Redesigning a nanobody against a YCII-related protein

A site that mixes nonpolar side chains with exposed backbone poses a chemical problem: covering the former releases water favorably, while covering the latter costs hydrogen bonds to water. The YCII-related domain-containing protein from Actinomycetota presented such a site, built from helix, strand and loop. All structures here were generated by a model, and the effects on binding were predicted from them rather than measured.

The target sequence, possibly one domain of the protein, was: MAKYVLLYQGGSVPQTPEEGKKVTDAWMAWFGAAGDAILDPGNAFGAESAEGADIPPSRVNGYTIVKADSSDQVEGLLKGHPHLSAGGRIEIHETVDM

The binder began as this nanobody (VHH): QVQLVESGGGLVQAGDSLRLACAASGITLRFFGMGWFRQAPGKEREYIARITASGGTTYYADSVKGRYTISRDNAKNTAYLQMNSLKPEDTANYYCAARVGLIRDTGESGYDYWGQGTQVTVSS

The two are predicted to dock like this:
Amino acid sequence: MAKYVLLYQGGSVPQTPEEGKKVTDAWMAWFGAAGDAILDPGNAFGAESAEGADIPPSRVNGYTIVKADSSDQVEGLLKGHPHLSAGGRIEIHETVDM
Amino acid sequence: QVQLVESGGGLVQAGDSLRLACAASGITLRFFGMGWFRQAPGKEREYIARITASGGTTYYADSVKGRYTISRDNAKNTAYLQMNSLKPEDTANYYCAARVGLIRDTGESGYDYWGQGTQVTVSS
């Protein structure tokens, strides 16, 4: 099992309380389906800042951390993910324990 | 059915402490951020405390900072609000609420699951 960091980019923002509730329910359903695979359900990010070299901004707006046996298993876990349904993009980063 | 139930309210004297609990069912709280709100008679609801799903970050309104502590026990599916050094102006109906931390809304509208409230009355 390895840790995978899911980095969220884009995605539509709910415009009404009704849309917000539907999005919340979709996240609740995904959390339930993913279950123990979720190590950290994550948060949206606040303000971005950077130190060091001048590299283009990441444009990442949130994260989740999961465990899985492979990146293919993570992609399977992401079927029907609410961020994808919102038109967003998910970057999948395997952490390596060397 | 998602249900949040507050408890631990009551009548106390100024300077006393109370601990409110928010017990959840139909929802696994470890996936959700939690907030506490209060509403005094004739006033708008005030957002007073917030804790992330992991418990790593907390926030407090200036009106309660230093006197209130939000916490959670995910194994018991419960959030708490410890209230110390209570004042008559803390008299209000106290509500807990839950949100998905990944939904970018910083106010009351970001919370989709709410309790019915518990009354706290502080006499001088």

Residues were numbered sequentially along each chain, with no antibody numbering scheme. Initially, the binder's CDR1 loop lay against target Met28, Phe31, Ile38 and Pro41, while its CDR3 loop reached from the helix bearing target Thr24 and Trp27 to the loop around target Ala44. Each variant was compared with the parent sequence, meaning the best design up to that point.

Leu102Asn + Asp112Ser, both in CDR3, was predicted to strengthen binding. Leu102 had rested against target Tyr8, Trp27, Gly42, Asn43 and Gly62. Asparagine kept the Trp27 contact and hydrogen-bonded to the backbone of target Pro41 and Tyr63, plausibly satisfying polar groups that leucine could not. Ser112 retained aspartate's hydrogen bond to target Thr24 but lost target Lys21, and binder Tyr113 lost its bond to target Asp25. Neither substitution could be credited alone, and both entered the parent sequence.

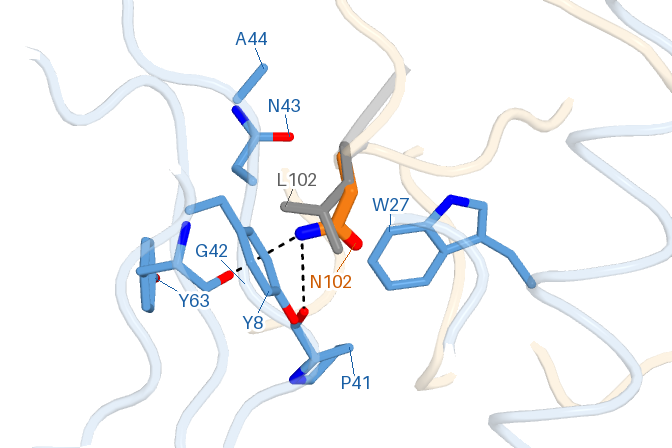
Leu102Asn is shown with the old side chain in gray, the new one in orange, and target residues including Trp27, Pro41 and Tyr63 in blue. Only one of the repeated predictions is pictured each time, with dashes for its possible hydrogen bonds; only those that persist from model to model count as bonds in the text.

Ser54Ala, in CDR2, was computed to be neutral and was not kept. Both side chains only grazed target Asp40, suggesting that the hydroxyl contributed little, although neighboring binder Ala53 gained contact with target Pro41.

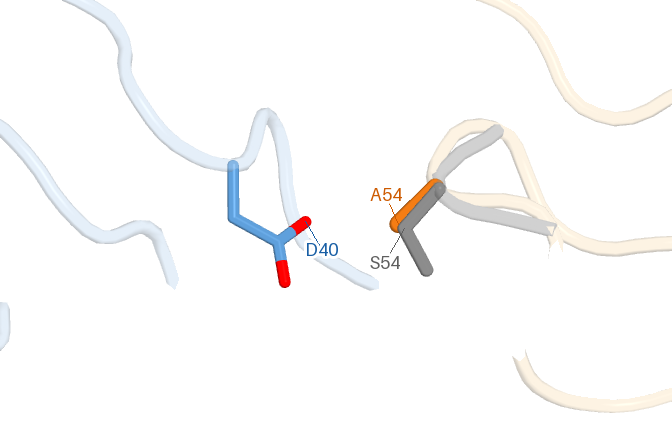
Ser54Ala is shown beside target Asp40.

Phe32Leu gave a predicted gain and was carried forward. Both residues at this CDR1 position touched target Met28. Nearby, binder Val100 exchanged target Phe31 for Met28, binder Ala53 reached target Pro41, and binder Arg104 left target Ala44. The smaller leucine may have let the loops settle more comfortably around the methionine while keeping it covered.

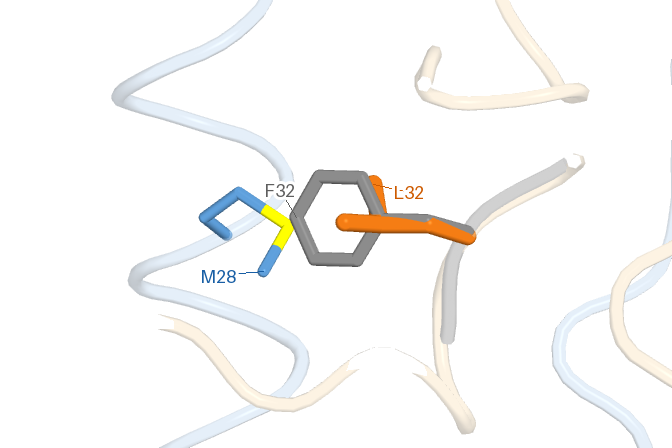
Phe32Leu is shown with target Met28.

Phe31Ile + Asn102Gly was far less likely to bind, by the model, and was discarded. The variant could not be placed reliably, so its contacts were unknown. It lacked both the ring that had covered target Met28, Phe31, Ile38 and Pro41 and the amide that had bonded to target Thr64 and the Pro41 and Tyr63 backbone. Either removal could have been responsible.

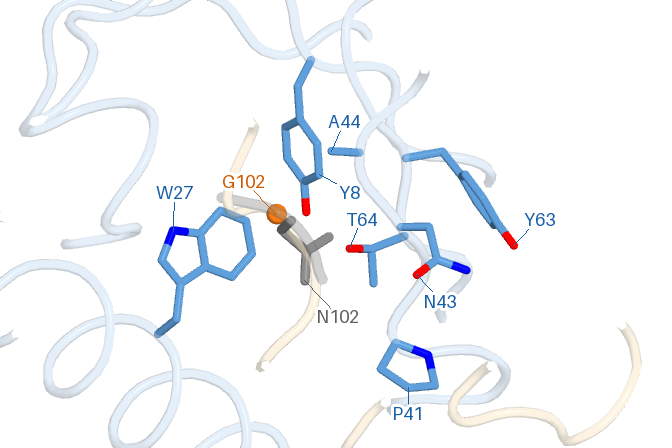
Asn102Gly is shown among target residues including Trp27, Pro41, Tyr63 and Thr64.

Leu32Arg was computed to be strongly unfavorable, and leucine stayed. No dependable binding geometry emerged, but a charged guanidinium group was probably ill suited to the place where leucine had met nonpolar target Met28.

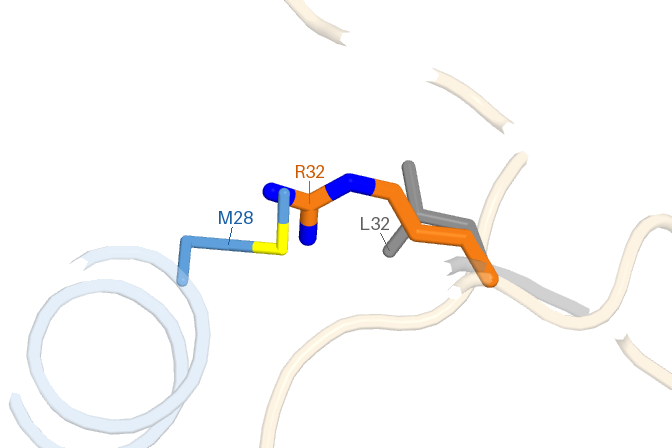
Leu32Arg is shown beside target Met28, with the variant laid onto the earlier design's pose.

Phe31Val + Ser112Gln left predicted binding about the same and was not adopted. Valine still reached target Met28, Phe31 and Pro41, though not Ile38. Glutamine gave up serine's hydrogen bond to target Thr24 while lying against that residue and target Lys21. Neither the ring nor that bond seemed indispensable, although opposing effects might have canceled.

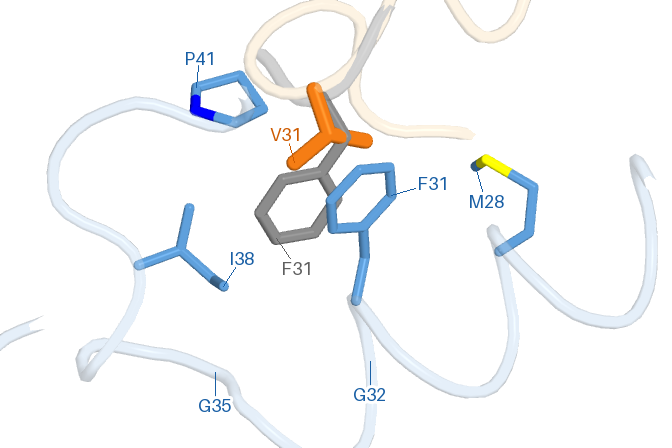
Phe31Val is shown facing target residues including Met28, Phe31, Ile38 and Pro41.

Phe31Tyr brought no clear predicted change, so phenylalanine remained. Tyrosine kept contact with target Met28, Phe31 and Ile38 and hydrogen-bonded to the backbone of target Phe31. It lost target Pro41, however, and binder Arg30 lost its bond to the backbone of target Gly35, perhaps making an even trade.

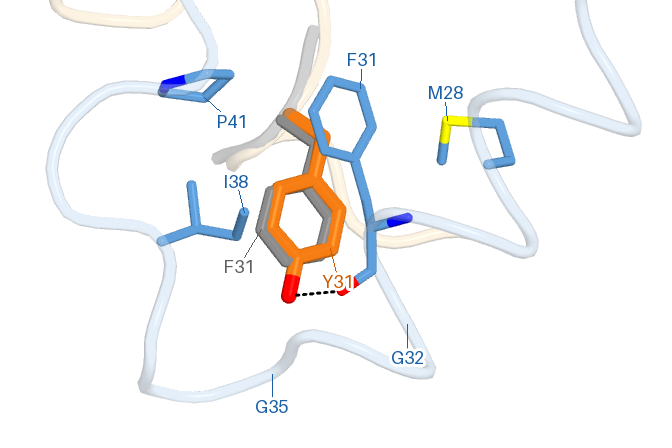
Phe31Tyr is shown near target residues including Phe31, Gly35, Ile38 and Pro41.

Val100Lys produced a large predicted loss and was rejected. This CDR3 valine had sat against target Thr24, Trp27 and Met28, and the model found no convincing arrangement for its replacement. A long, charged side chain was presumably hard to accommodate on this largely nonpolar helix face.

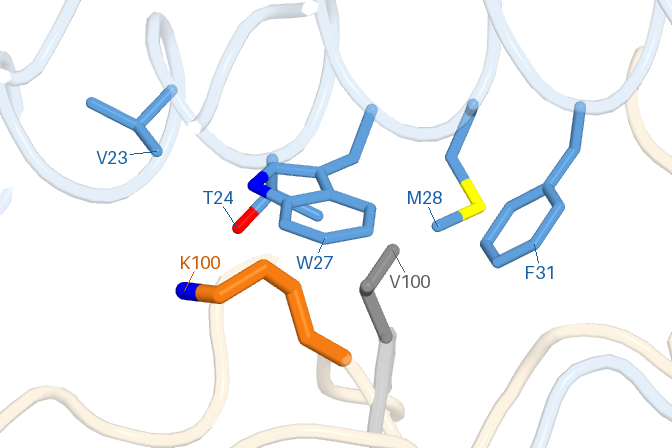
Val100Lys is shown with target Val23, Thr24, Trp27, Met28 and Phe31.

Asn102Met + Ser112Thr made a poorer predicted binder and was set aside. Methionine spread over target Tyr8, Trp27, Asn43, Ala44 and Gly62 without asparagine's hydrogen bonds, and binder Ile103 lost target Pro14, Thr24 and Trp27. Threonine preserved the bond to target Thr24 and added contact with target Lys21. Methionine was thus the likelier cause, suggesting that broader contact did not repay the lost polar pairing.

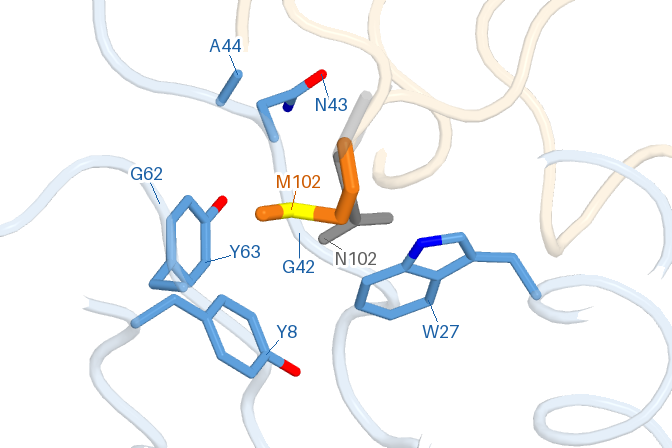
Asn102Met is shown among target residues including Tyr8, Trp27, Asn43 and Ala44.

Phe31Tyr + Leu32Phe was predicted to weaken binding greatly, and the parent sequence stood. Phe32 still touched target Met28, but binder residues 31 and 100 no longer did, and binder Ile103 lost target Trp27. Since tyrosine alone had been neutral, the result implicated the returning phenylalanine, possibly aggravated by crowding between adjacent rings.

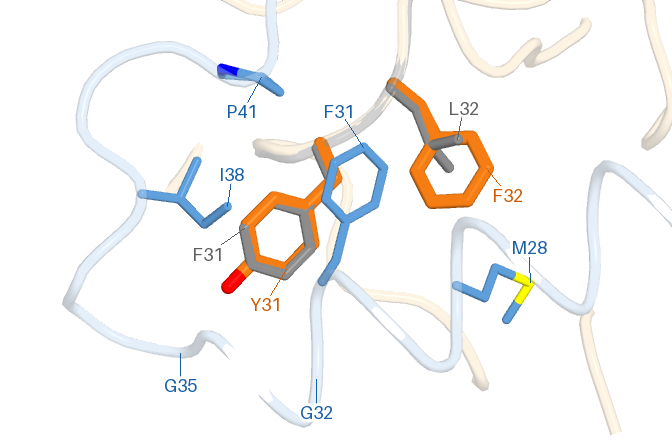
Phe31Tyr + Leu32Phe is shown against target residues including Met28, Phe31, Ile38 and Pro41.

Arg104Leu was about as likely to bind as the parent sequence, by the model, and was not retained. In CDR3, arginine had hydrogen-bonded to the backbone of target Gly10 and Gly11 and touched target Val13 and Asn61. Leucine kept only Asn61. The lost bonds may have been worth little more than the bonds to water that could replace them.

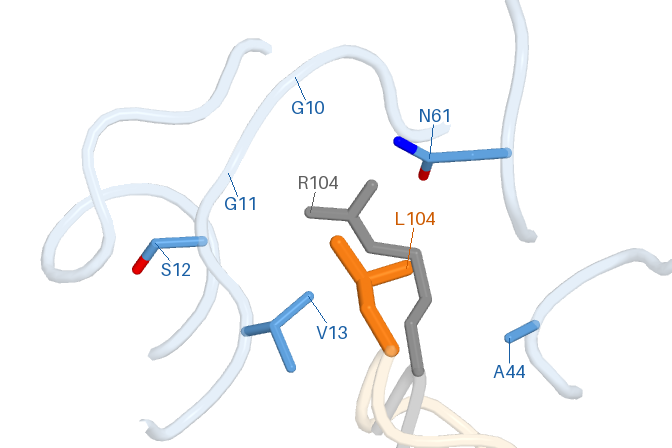
Arg104Leu is shown near target residues including Gly10, Gly11, Val13 and Asn61.

For Arg30Tyr + Tyr113Ile the predicted loss was large, and neither was kept. Arg30 had bonded to the backbone of target Gly35 and Ile38, whereas tyrosine bonded to that of target Leu39 and leaned on target Pro41. Binder residue 113 shifted from target Thr24 to Met28, which binder Leu32 and Val100 both lost. Disturbed packing around the methionine was a plausible cause, but the substitutions were not separated.

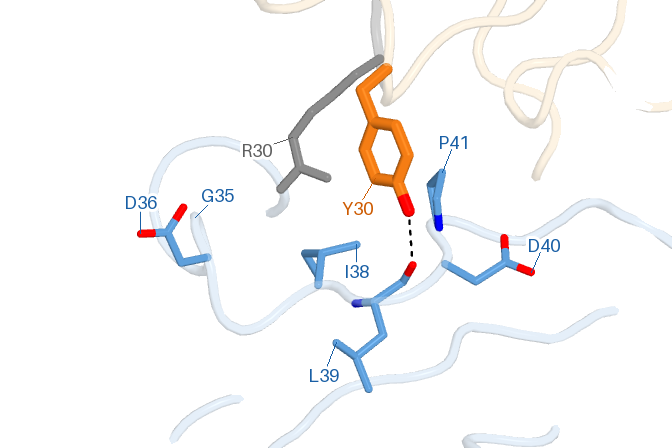
Arg30Tyr is shown with target residues including Gly35, Ile38, Leu39 and Pro41.

Ser54Val + Ser112Ala was computed to be unfavorable and was dropped. Valine pressed against target Asp40 and Pro41, where serine had scarcely reached, and binder Ala53 lost Pro41. Ala112 touched target Thr24 without serine's hydrogen bond, and binder Val100 lost that threonine. New contacts from binder Tyr113 to target Asp25 and Met28 evidently did not compensate. Either substitution might have carried the cost.

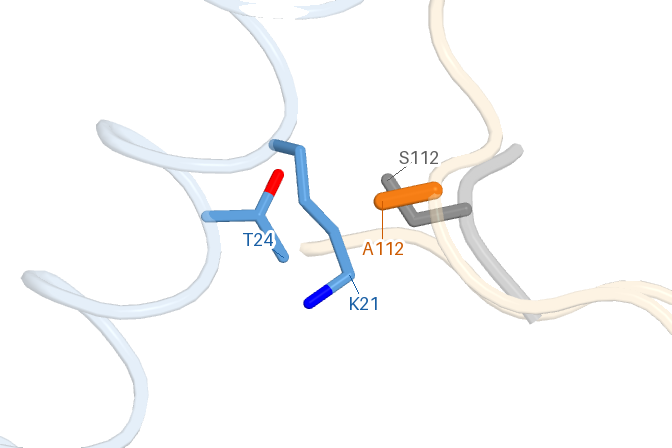
Ser112Ala is shown beside target Lys21 and Thr24.

Phe31His was predicted to weaken binding, leaving the parent sequence unchanged. Histidine retained target Phe31 and Pro41 but lost Met28 and Ile38. Because the smaller valine had been tolerated in a paired variant, histidine's polarity seemed a better explanation than its size.

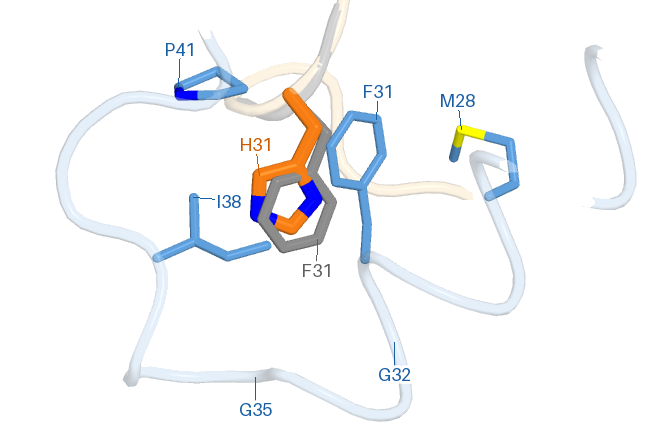
Phe31His is shown facing target residues including Met28, Phe31, Ile38 and Pro41.

Phe31Tyr + Arg104Gly was less likely to bind, by the model, and was not taken forward. Tyrosine here kept phenylalanine's contacts, while glycine lost those of arginine and merely brushed target Ala44. The earlier neutrality of tyrosine pointed to glycine. As leucine had been acceptable at 104, the cost probably came from lost contact with target Asn61 or a more flexible loop.

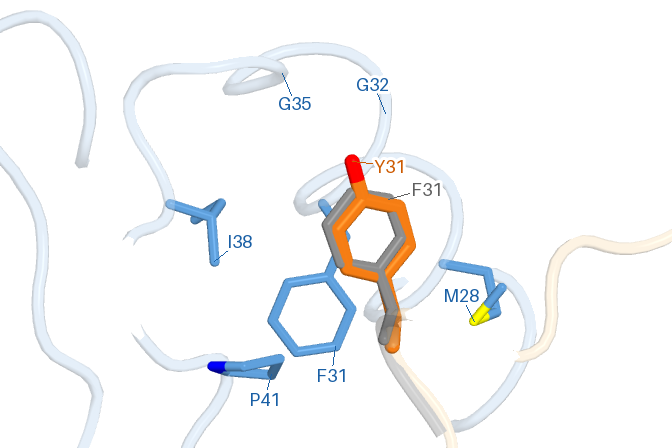
Phe31Tyr is shown with target residues including Met28, Phe31, Ile38 and Pro41.

Ser54Thr had no appreciable computed effect, and serine was kept. Threonine made fuller contact with target Asp40, and binder Arg104 gained target Ala44, but an extra methyl group beside a carboxylate apparently offered little.

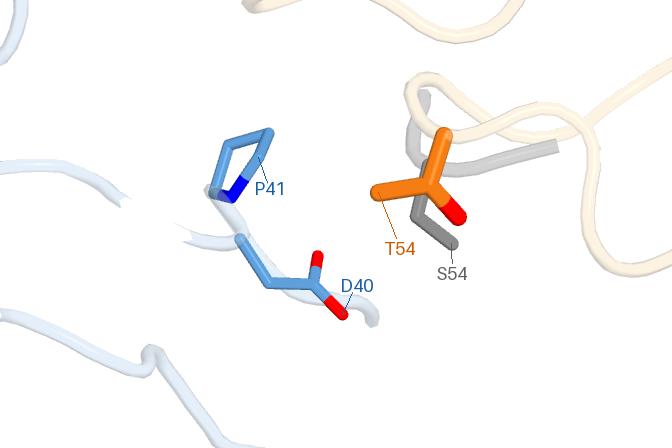
Ser54Thr is shown beside target Asp40 and Pro41.

Asp105Thr, in CDR3, was computed to be favorable and was adopted. Aspartate had made no persistent contact with the target, and threonine only skimmed target Val13 and Pro14, so the contacts did not explain the gain. Removing a charge near these nonpolar residues may have helped.

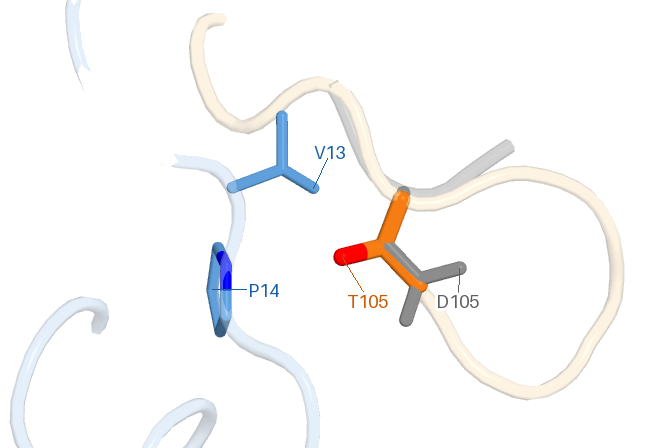
Asp105Thr is shown near target Val13 and Pro14.

The best design overall carried Phe32Leu + Leu102Asn + Asp105Thr + Asp112Ser. It was a far better predicted binder than the starting nanobody, and its interface was modeled with confidence.

Its sequence was: QVQLVESGGGLVQAGDSLRLACAASGITLRFLGMGWFRQAPGKEREYIARITASGGTTYYADSVKGRYTISRDNAKNTAYLQMNSLKPEDTANYYCAARVGNIRTTGESGYSYWGQGTQVTVSS

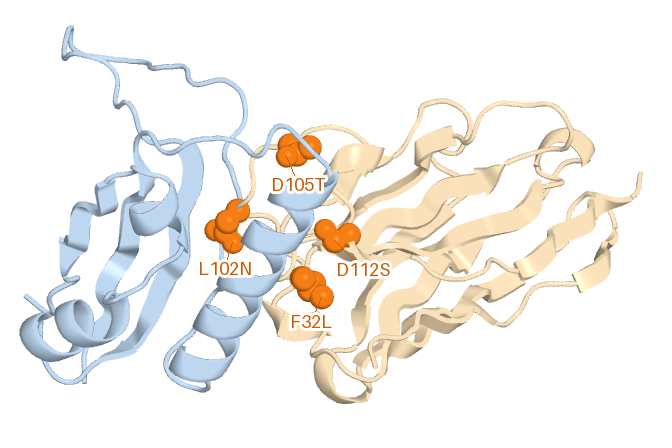
The whole final complex is shown with the target in pale blue, the binder in pale orange, and side chains that differ from the start as orange spheres.

The predictions favored a binder that covered the target helix with nonpolar side chains and offered hydrogen bonds to the backbone beside it. Binder Phe31, Leu32 and Val100 surrounded target Met28, and binder Ile103 extended this cover over target Val23 and Trp27. Position 31 accepted phenylalanine, tyrosine or, in one pairing, valine, while 32 did best with leucine. The polar contacts came from binder Arg30 to target Ile38, binder Gly101 to target Ala44, and the small amide of binder Asn102 to target Pro41 and Tyr63, although none was tested alone.

Around this core, the predictions favored a substantial side chain at binder position 104 and threonine over aspartate at 105. They accommodated serine at 112 beside target Thr24 and were indifferent among serine, alanine and threonine at 54. They argued against long, positively charged residues at 32 or 100, histidine at 31 and phenylalanine at 32, and, from paired substitutions only, against glycine at 104, giving up Asn102, or replacing Arg30 and Tyr113 together.